A proline sits exposed on a helix of our target, an HMA domain-containing protein from Prolixibacter. With the glycine and alanines nearby, it forms a surface of small side chains, flanked by a pair of cysteines and by a second helix bearing a lysine.

The target sequence, possibly one domain of the protein: MTFTVKYKTNINCNGCIAAVTPSLNGSDAIEKWEVDINNPEKILTVELKDNNPELVKELVQKAGYRIEEL

The starting design, a 92-residue minibinder: GPSRRKAKKMVREILKLVNKLKKGDKKTIRKILRRVEKLARDHPEIPPILIANFKVIVIILLEDDDISEEEFKDYKSPLRRQRRVLLRELDD

Structure prediction before any mutation:
């Protein structure tokens, strides 16, 4: 069972996606993720193994980006 | 401490190179990469993931021979953001 969580972010370009990629891909808790940079709110969608949406916030904030759970 | 001060100086020097970086300037990109790798070797107290976040962008710029001016800007701006992340990590 996975948990889908969506976040509003300021990850707004392909270089921004590149910059967070090692952080997100390095987490065993994340099954998959994607960013819709064409959405004005820059939605990050994450599939988590456990219901721990704060983990994603910590990873993204440490990488230097803003994030709020929707 | 003294080690953190040296690391901050190295980060600032790397970002002077980033600020001067122009599209297609592979010489400067290679210099940035060497400096980031030296930073990581000399300062293992910096979490490796932060080095990885910075290096991935530098490697994309190095390997893309046909990057457009718009694509270049998309990668250069995040390098400046990563400077703030690295300096924040080195602050007391």
């Amino acid at each position: 069972m996975t948990f889908t969580v969506k976040y509003k972010t300021n990850i707004n370009c392909n270089g921004c996606i590149a910059a967070v990629t090692p952080s997100l891909n390095g987490s065993d808790a994340i099954e998959k993720w994607e960013v819709d940079i064409n959405n004005p709110e820059k939605i990050l969608t994450v599939e988590l193994k456990d219901n721990n949406p704060e983990l994603v916030k910590e990873l993204v904030q440490k990488a230097g980006y803003r994030i709020e759970e929707l | 401490g003294p080690s953190r001060r040296k690391a901050k100086k190295m980060v600032r020097e790397i970002l002077k190179l980033v600020n001067k970086l122009k599209k297609g300037d592979k010489k400067t990109i290679r210099k940035i990469l060497r400096r980031v790798e030296k930073l990581a070797r000399d300062h293992p107290e910096i979490p490796p993931i932060l080095i990885a976040n910075f290096k991935v962008i530098v490697i994309i710029l190095l390997e893309d021979d046909d990057i457009s001016e718009e694509e270049f800007k998309d990668y250069k701006s995040p390098l400046r953001r990563q400077r703030r992340v690295l300096l924040r990590e080195l602050d007391d």

Every structure and every effect on binding here is computed, not measured. The binder meets the target with helices 3 and 4, and each design is compared with its parent, the best design so far.

We begin with I49V, A52Q and Q82E. Binder I49 and A52 rest on target P22, I49 also on S23, while Q82 touches target A19 and hydrogen-bonds to the A63 backbone. One would expect this variant to bind far more weakly than the parent. It cannot be placed reliably on the target, so contacts offer no explanation.

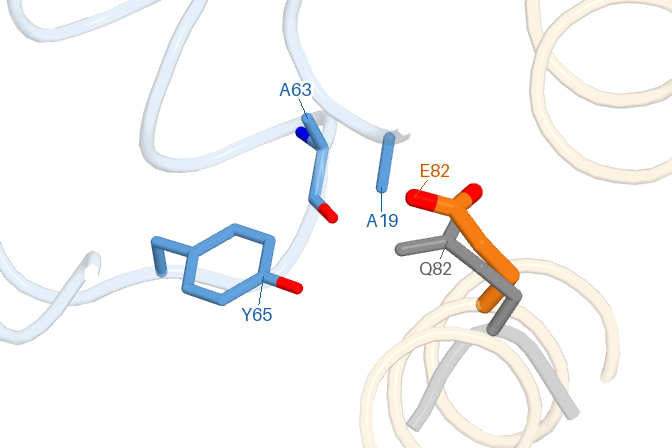
Q82E on the parent's pose, with the old side chain gray, the new one orange, and target A19, A63 and Y65 blue. Throughout, dashed lines are the polar contacts of just the one model drawn; the description keeps to bonds found in a majority of the models.

Next, I57V shortens a helix 3 residue lying against target A19. As a result, much predicted affinity is gained, and this design becomes the parent. V57 touches both A18 and A19, although binder Q82 and R88 lose hydrogen bonds to the target backbone. The smaller side chain may let the helices settle together.

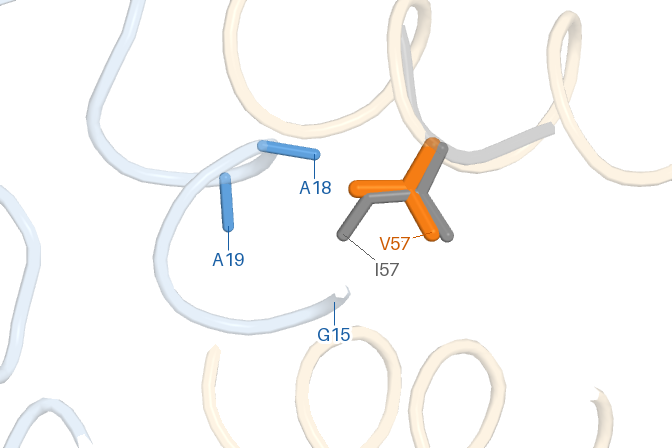
I57V beside target G15, A18 and A19.

Now take A52E, Y75V and V85N. Binder A52 meets target P22, Y75 covers target N14 and G15, and V85 grazes target K62 to G64. There is reason to expect much weaker binding. The binder shifts, and V75 keeps only G15. Losing the ring may matter, but the changes cannot be separated.

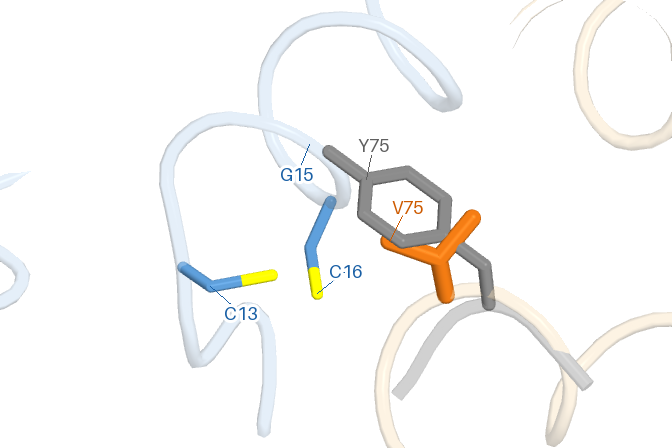
Y75V near target C13, G15 and C16, with the parent laid onto the new pose.

A single change, V57Y, is made where the binder touches target A18 and A19. The predicted outcome is a steep decline, and no dependable arrangement emerges. Since valine outperforms both isoleucine and tyrosine, space here is probably tight.

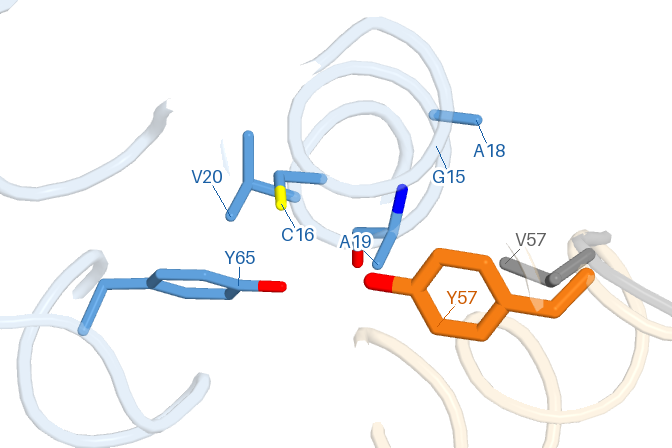
V57Y on the parent's pose, near target A18, A19 and Y65.

Consider I49V, against target P22 and S23, together with P78V, against target G15 and C16. The prediction flags a large possible affinity gain, and both are carried forward. The valines keep those partners, while binder N53 gains a hydrogen bond to the target's A19 backbone and Q82 recovers its bond to A63. Proline lacks the amide hydrogen that helices use, so replacing it may steady helix 4, though neither change is tested alone.

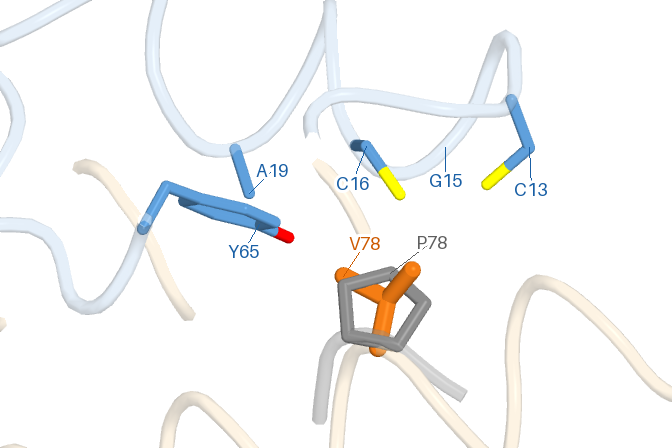
P78V among target C13, G15, C16, A19 and Y65.

The next design combines A52T, E71P and Q82L. Binder A52 touches target P22, E71 has no steady partner, and Q82 bridges target A19 and A63. One would expect a far weaker hold than the parent's. L82 still touches A19, but its side chain cannot hydrogen-bond, and binder N53 loses its bond to target S23. These losses, or a proline within helix 4, could be responsible.

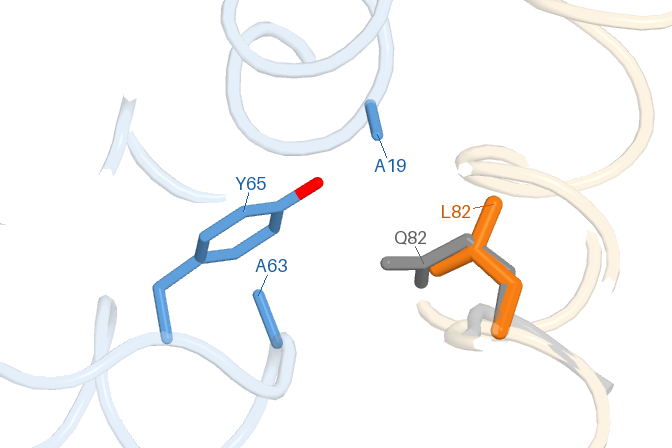
Q82L beside target A19, A63 and Y65.

V56T alters a neighbor of target P22, and the accompanying D91S a residue with no lasting contact. As a result, predicted affinity is neither appreciably gained nor lost, and the parent stays. T56 keeps P22 and adds target A18. Threonine is shaped like valine, which probably explains the tolerance.

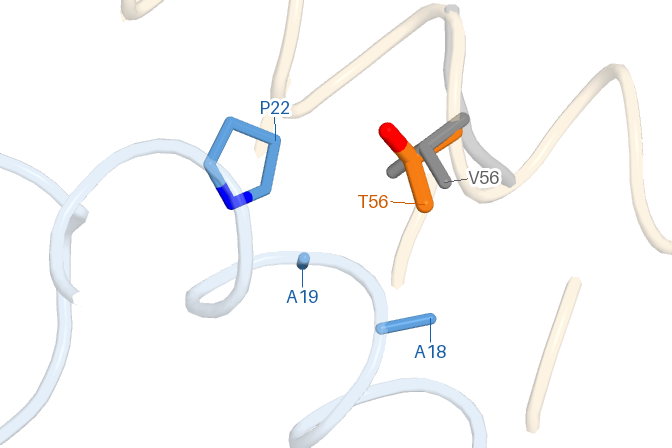
V56T beside target A18, A19 and P22.

E45F replaces a binder loop residue that has no steady contact with the target. There is reason to expect binding about as strong as before, and the change is not kept. The phenylalanine finds no partner either, so its hydrophobic surface presumably goes unused.

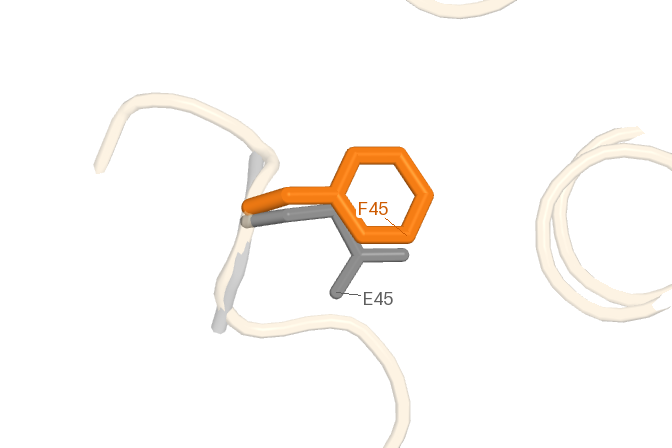
E45F, with no target residue close enough to draw.

Two changes are made to the binder: V56F, on target P22, and Q82Y, on target A19 and A63. The modelled outcome is a large decline. F56 spreads onto target A18 and T21, but binder V49 leaves P22, and Y82 only brushes its partners, without the hydrogen bond. The rings may be too bulky for a close fit.

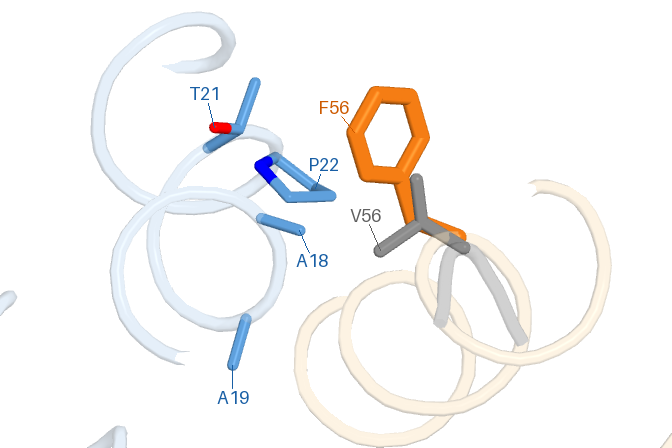
V56F near target A18, A19, T21 and P22.

Q82I changes the same link to target A19 and A63, here paired with V85S at the fringe of target K62 to G64. The pair is flagged for a large predicted affinity loss. I82 merely skims A19, and hydrogen bonds from binder N53 and R88 disappear too. Glutamine's reach and amide seem valuable, although it is never replaced alone.

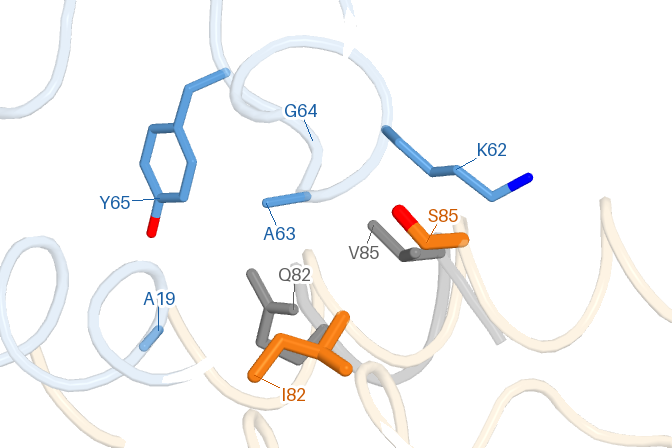
V85S and Q82I near target A19, K62, A63 and G64.

K9R in helix 1, V58A in helix 3 and D92Q at the binder's end all replace residues without steady target contacts. One would expect this variant to bind more tightly, and it becomes the parent. The new residues make no steady contacts either, so the interface does not explain the gain.

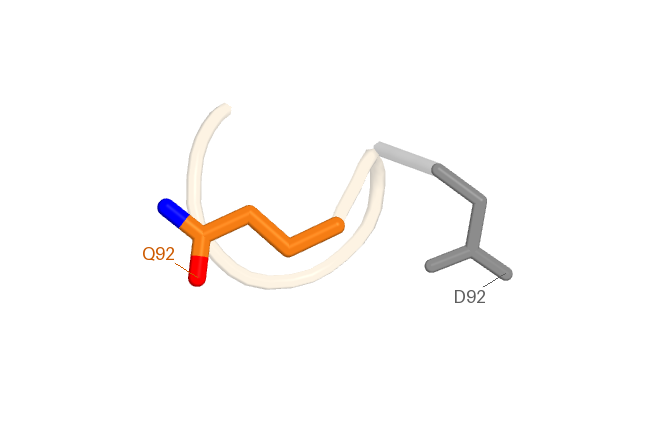
D92Q, with no target residue within drawing distance.

Now come Y75N and R88S. Binder Y75 lies on target G15, while R88 bonds to the backbone of target K62 despite their like charges. As a result of the pair, much computed affinity is lost. The binder's placement becomes uncertain, perhaps because contacts at both ends of this stretch of helix 4 are weakened.

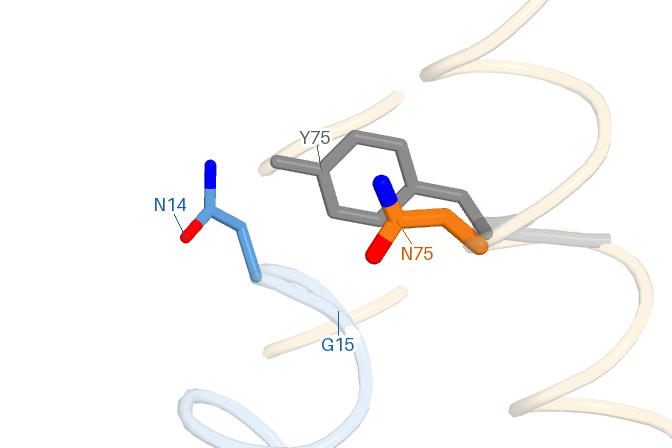
Y75N on the parent's pose, beside target N14 and G15.

Take P47D, L50W and Y75L together. Binder P47 grazes target K62, L50 rests against it, and Y75 covers target G15. There is reason to expect far weaker binding. D47 forms a salt bridge with K62 and L75 keeps G15, but W50 hardly reaches K62, and binder V49 and N53 lose target P22 and A19, respectively. A new salt bridge apparently need not make up for disturbed packing.

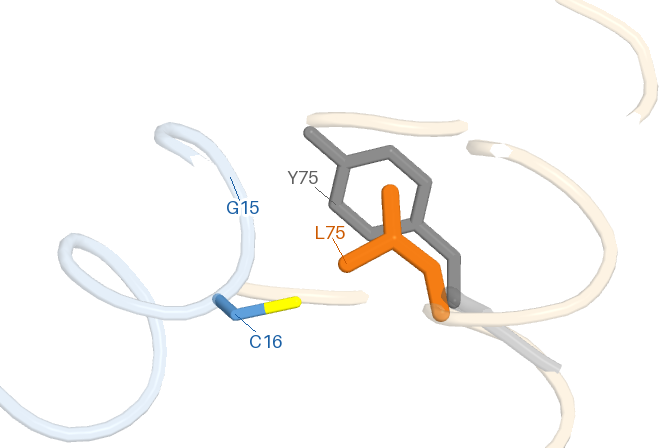
Y75L near target G15 and C16, with the parent laid onto the new pose.

The binder next receives Y75K, over target G15, and V85D, at the edge of target K62 to G64. The predicted outcome is a sharp decline. There is no trustworthy complex to inspect, but burying either new charge could be costly.

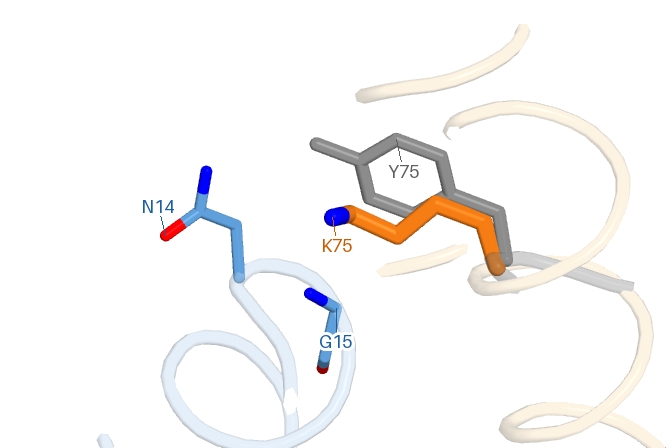
Y75K on the parent's pose, beside target N14 and G15.

Y75E alone changes the residue covering target G15. The calculation flags a large possible affinity loss, with no convincing placement of the binder. Glycine leaves the target backbone exposed, and a flat ring plausibly covers it better than a charged or smaller side chain.

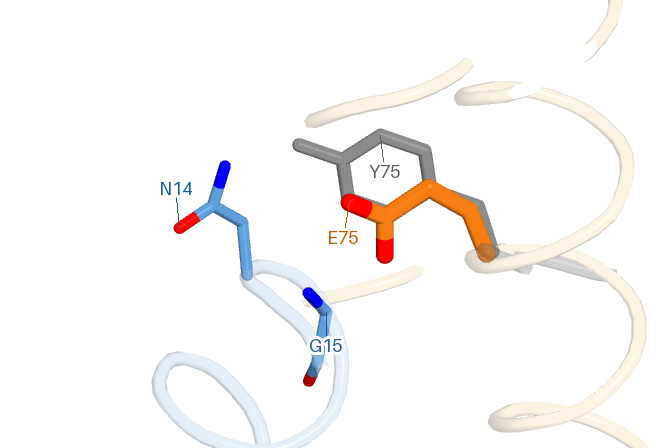
Y75E beside target N14 and G15.

Another design joins V49N, A52S and R88E. Binder V49 and A52 share target P22, V49 also meets S23, and R88 holds target K62. One would expect it to bind much more weakly. S52 keeps P22, but N49 retains only S23, and E88 finds no steady partner despite a charge complementary to K62. Lost packing and the lost backbone bond may both contribute.

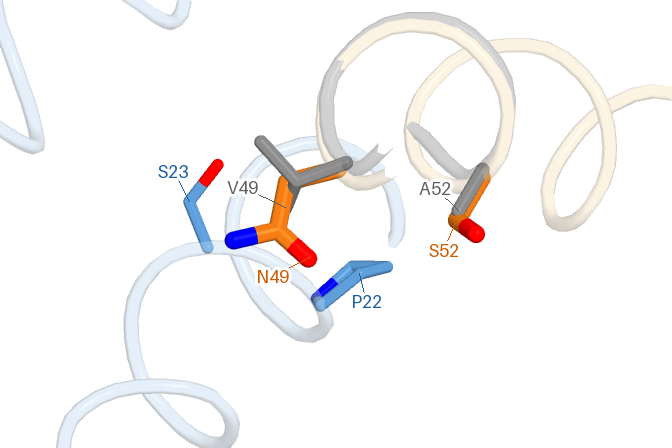
V49N and A52S beside target P22 and S23.

D74I replaces the binder aspartate resting against target C13. As a result, a great deal of predicted affinity is lost. No reliable complex shows why, though this edge of the site may prefer a small polar residue.

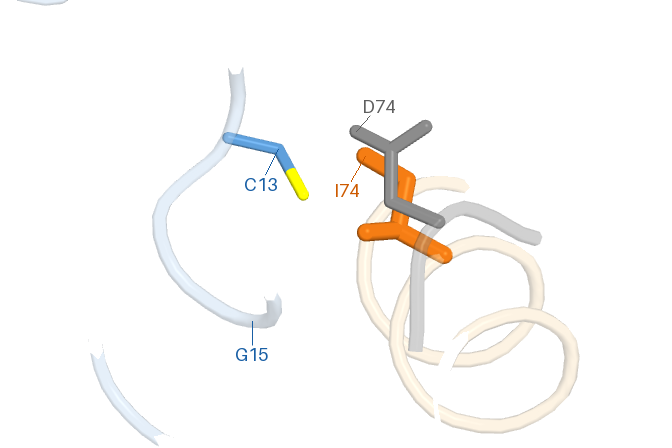
D74I near target C13 and G15.

R81W replaces a binder arginine that bonds to the target's G64 backbone and leans on Y65. There is reason to expect much weaker binding. W81 bonds to the backbone of target Q61 instead, the binder shifts, and its N53 loses target A19 and P22. The rigid ring seems to pull helix 3 out of register as well.

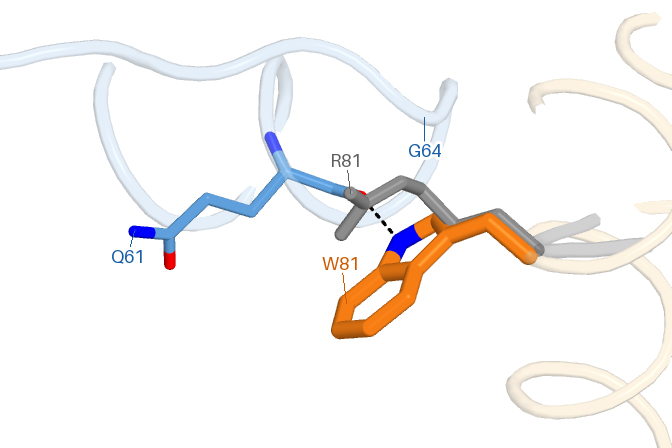
R81W near target Q61 and G64, with the parent laid onto the new pose.

The best design overall carries K9R, I49V, I57V, V58A, P78V and D92Q. It has a confidently modelled interface and is predicted to bind far better than the start.

Its sequence: GPSRRKAKRMVREILKLVNKLKKGDKKTIRKILRRVEKLARDHPEIPPVLIANFKVVAIILLEDDDISEEEFKDYKSVLRRQRRVLLRELDQ

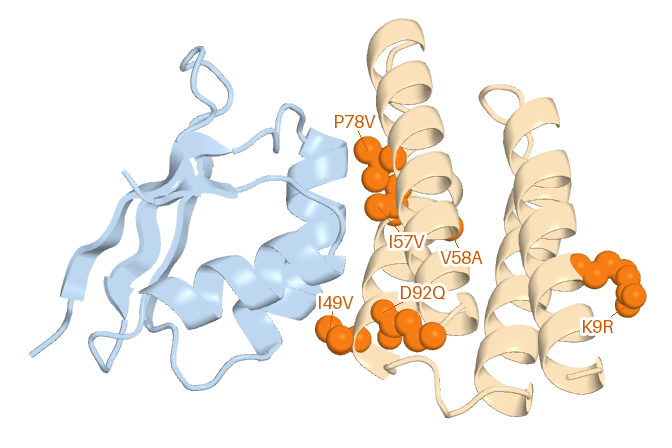
The final complex, with the target pale blue, the binder pale orange, and side chains that differ from the start as orange spheres.

What does this target want? On helix 3, the predictions favor compact side chains: binder V49, A52 and V56 around target P22, with threonine tolerated at 56, and V57 against target A18 and A19. Among them, binder N53 hydrogen-bonds to target A19 and S23.

On helix 4, they favor D74 beside target C13, the Y75 ring over target G15, and V78, introduced together with V49, against target G15 and C16. The long polar side chains of binder R81, Q82 and R88 reach the target backbone at G64, A63 and K62, respectively. That lysine also lies against binder L50 and forms a salt bridge with E89.

The clearest things to avoid come from single changes: tyrosine at 57, isoleucine at 74, glutamate at 75 and tryptophan at 81. Combined changes also argue, less directly, against crowding target P22 or replacing binder Q82 or R88. Overall, the predictions favor a close fit of small nonpolar groups, bordered by hydrogen bonds to the target's backbone.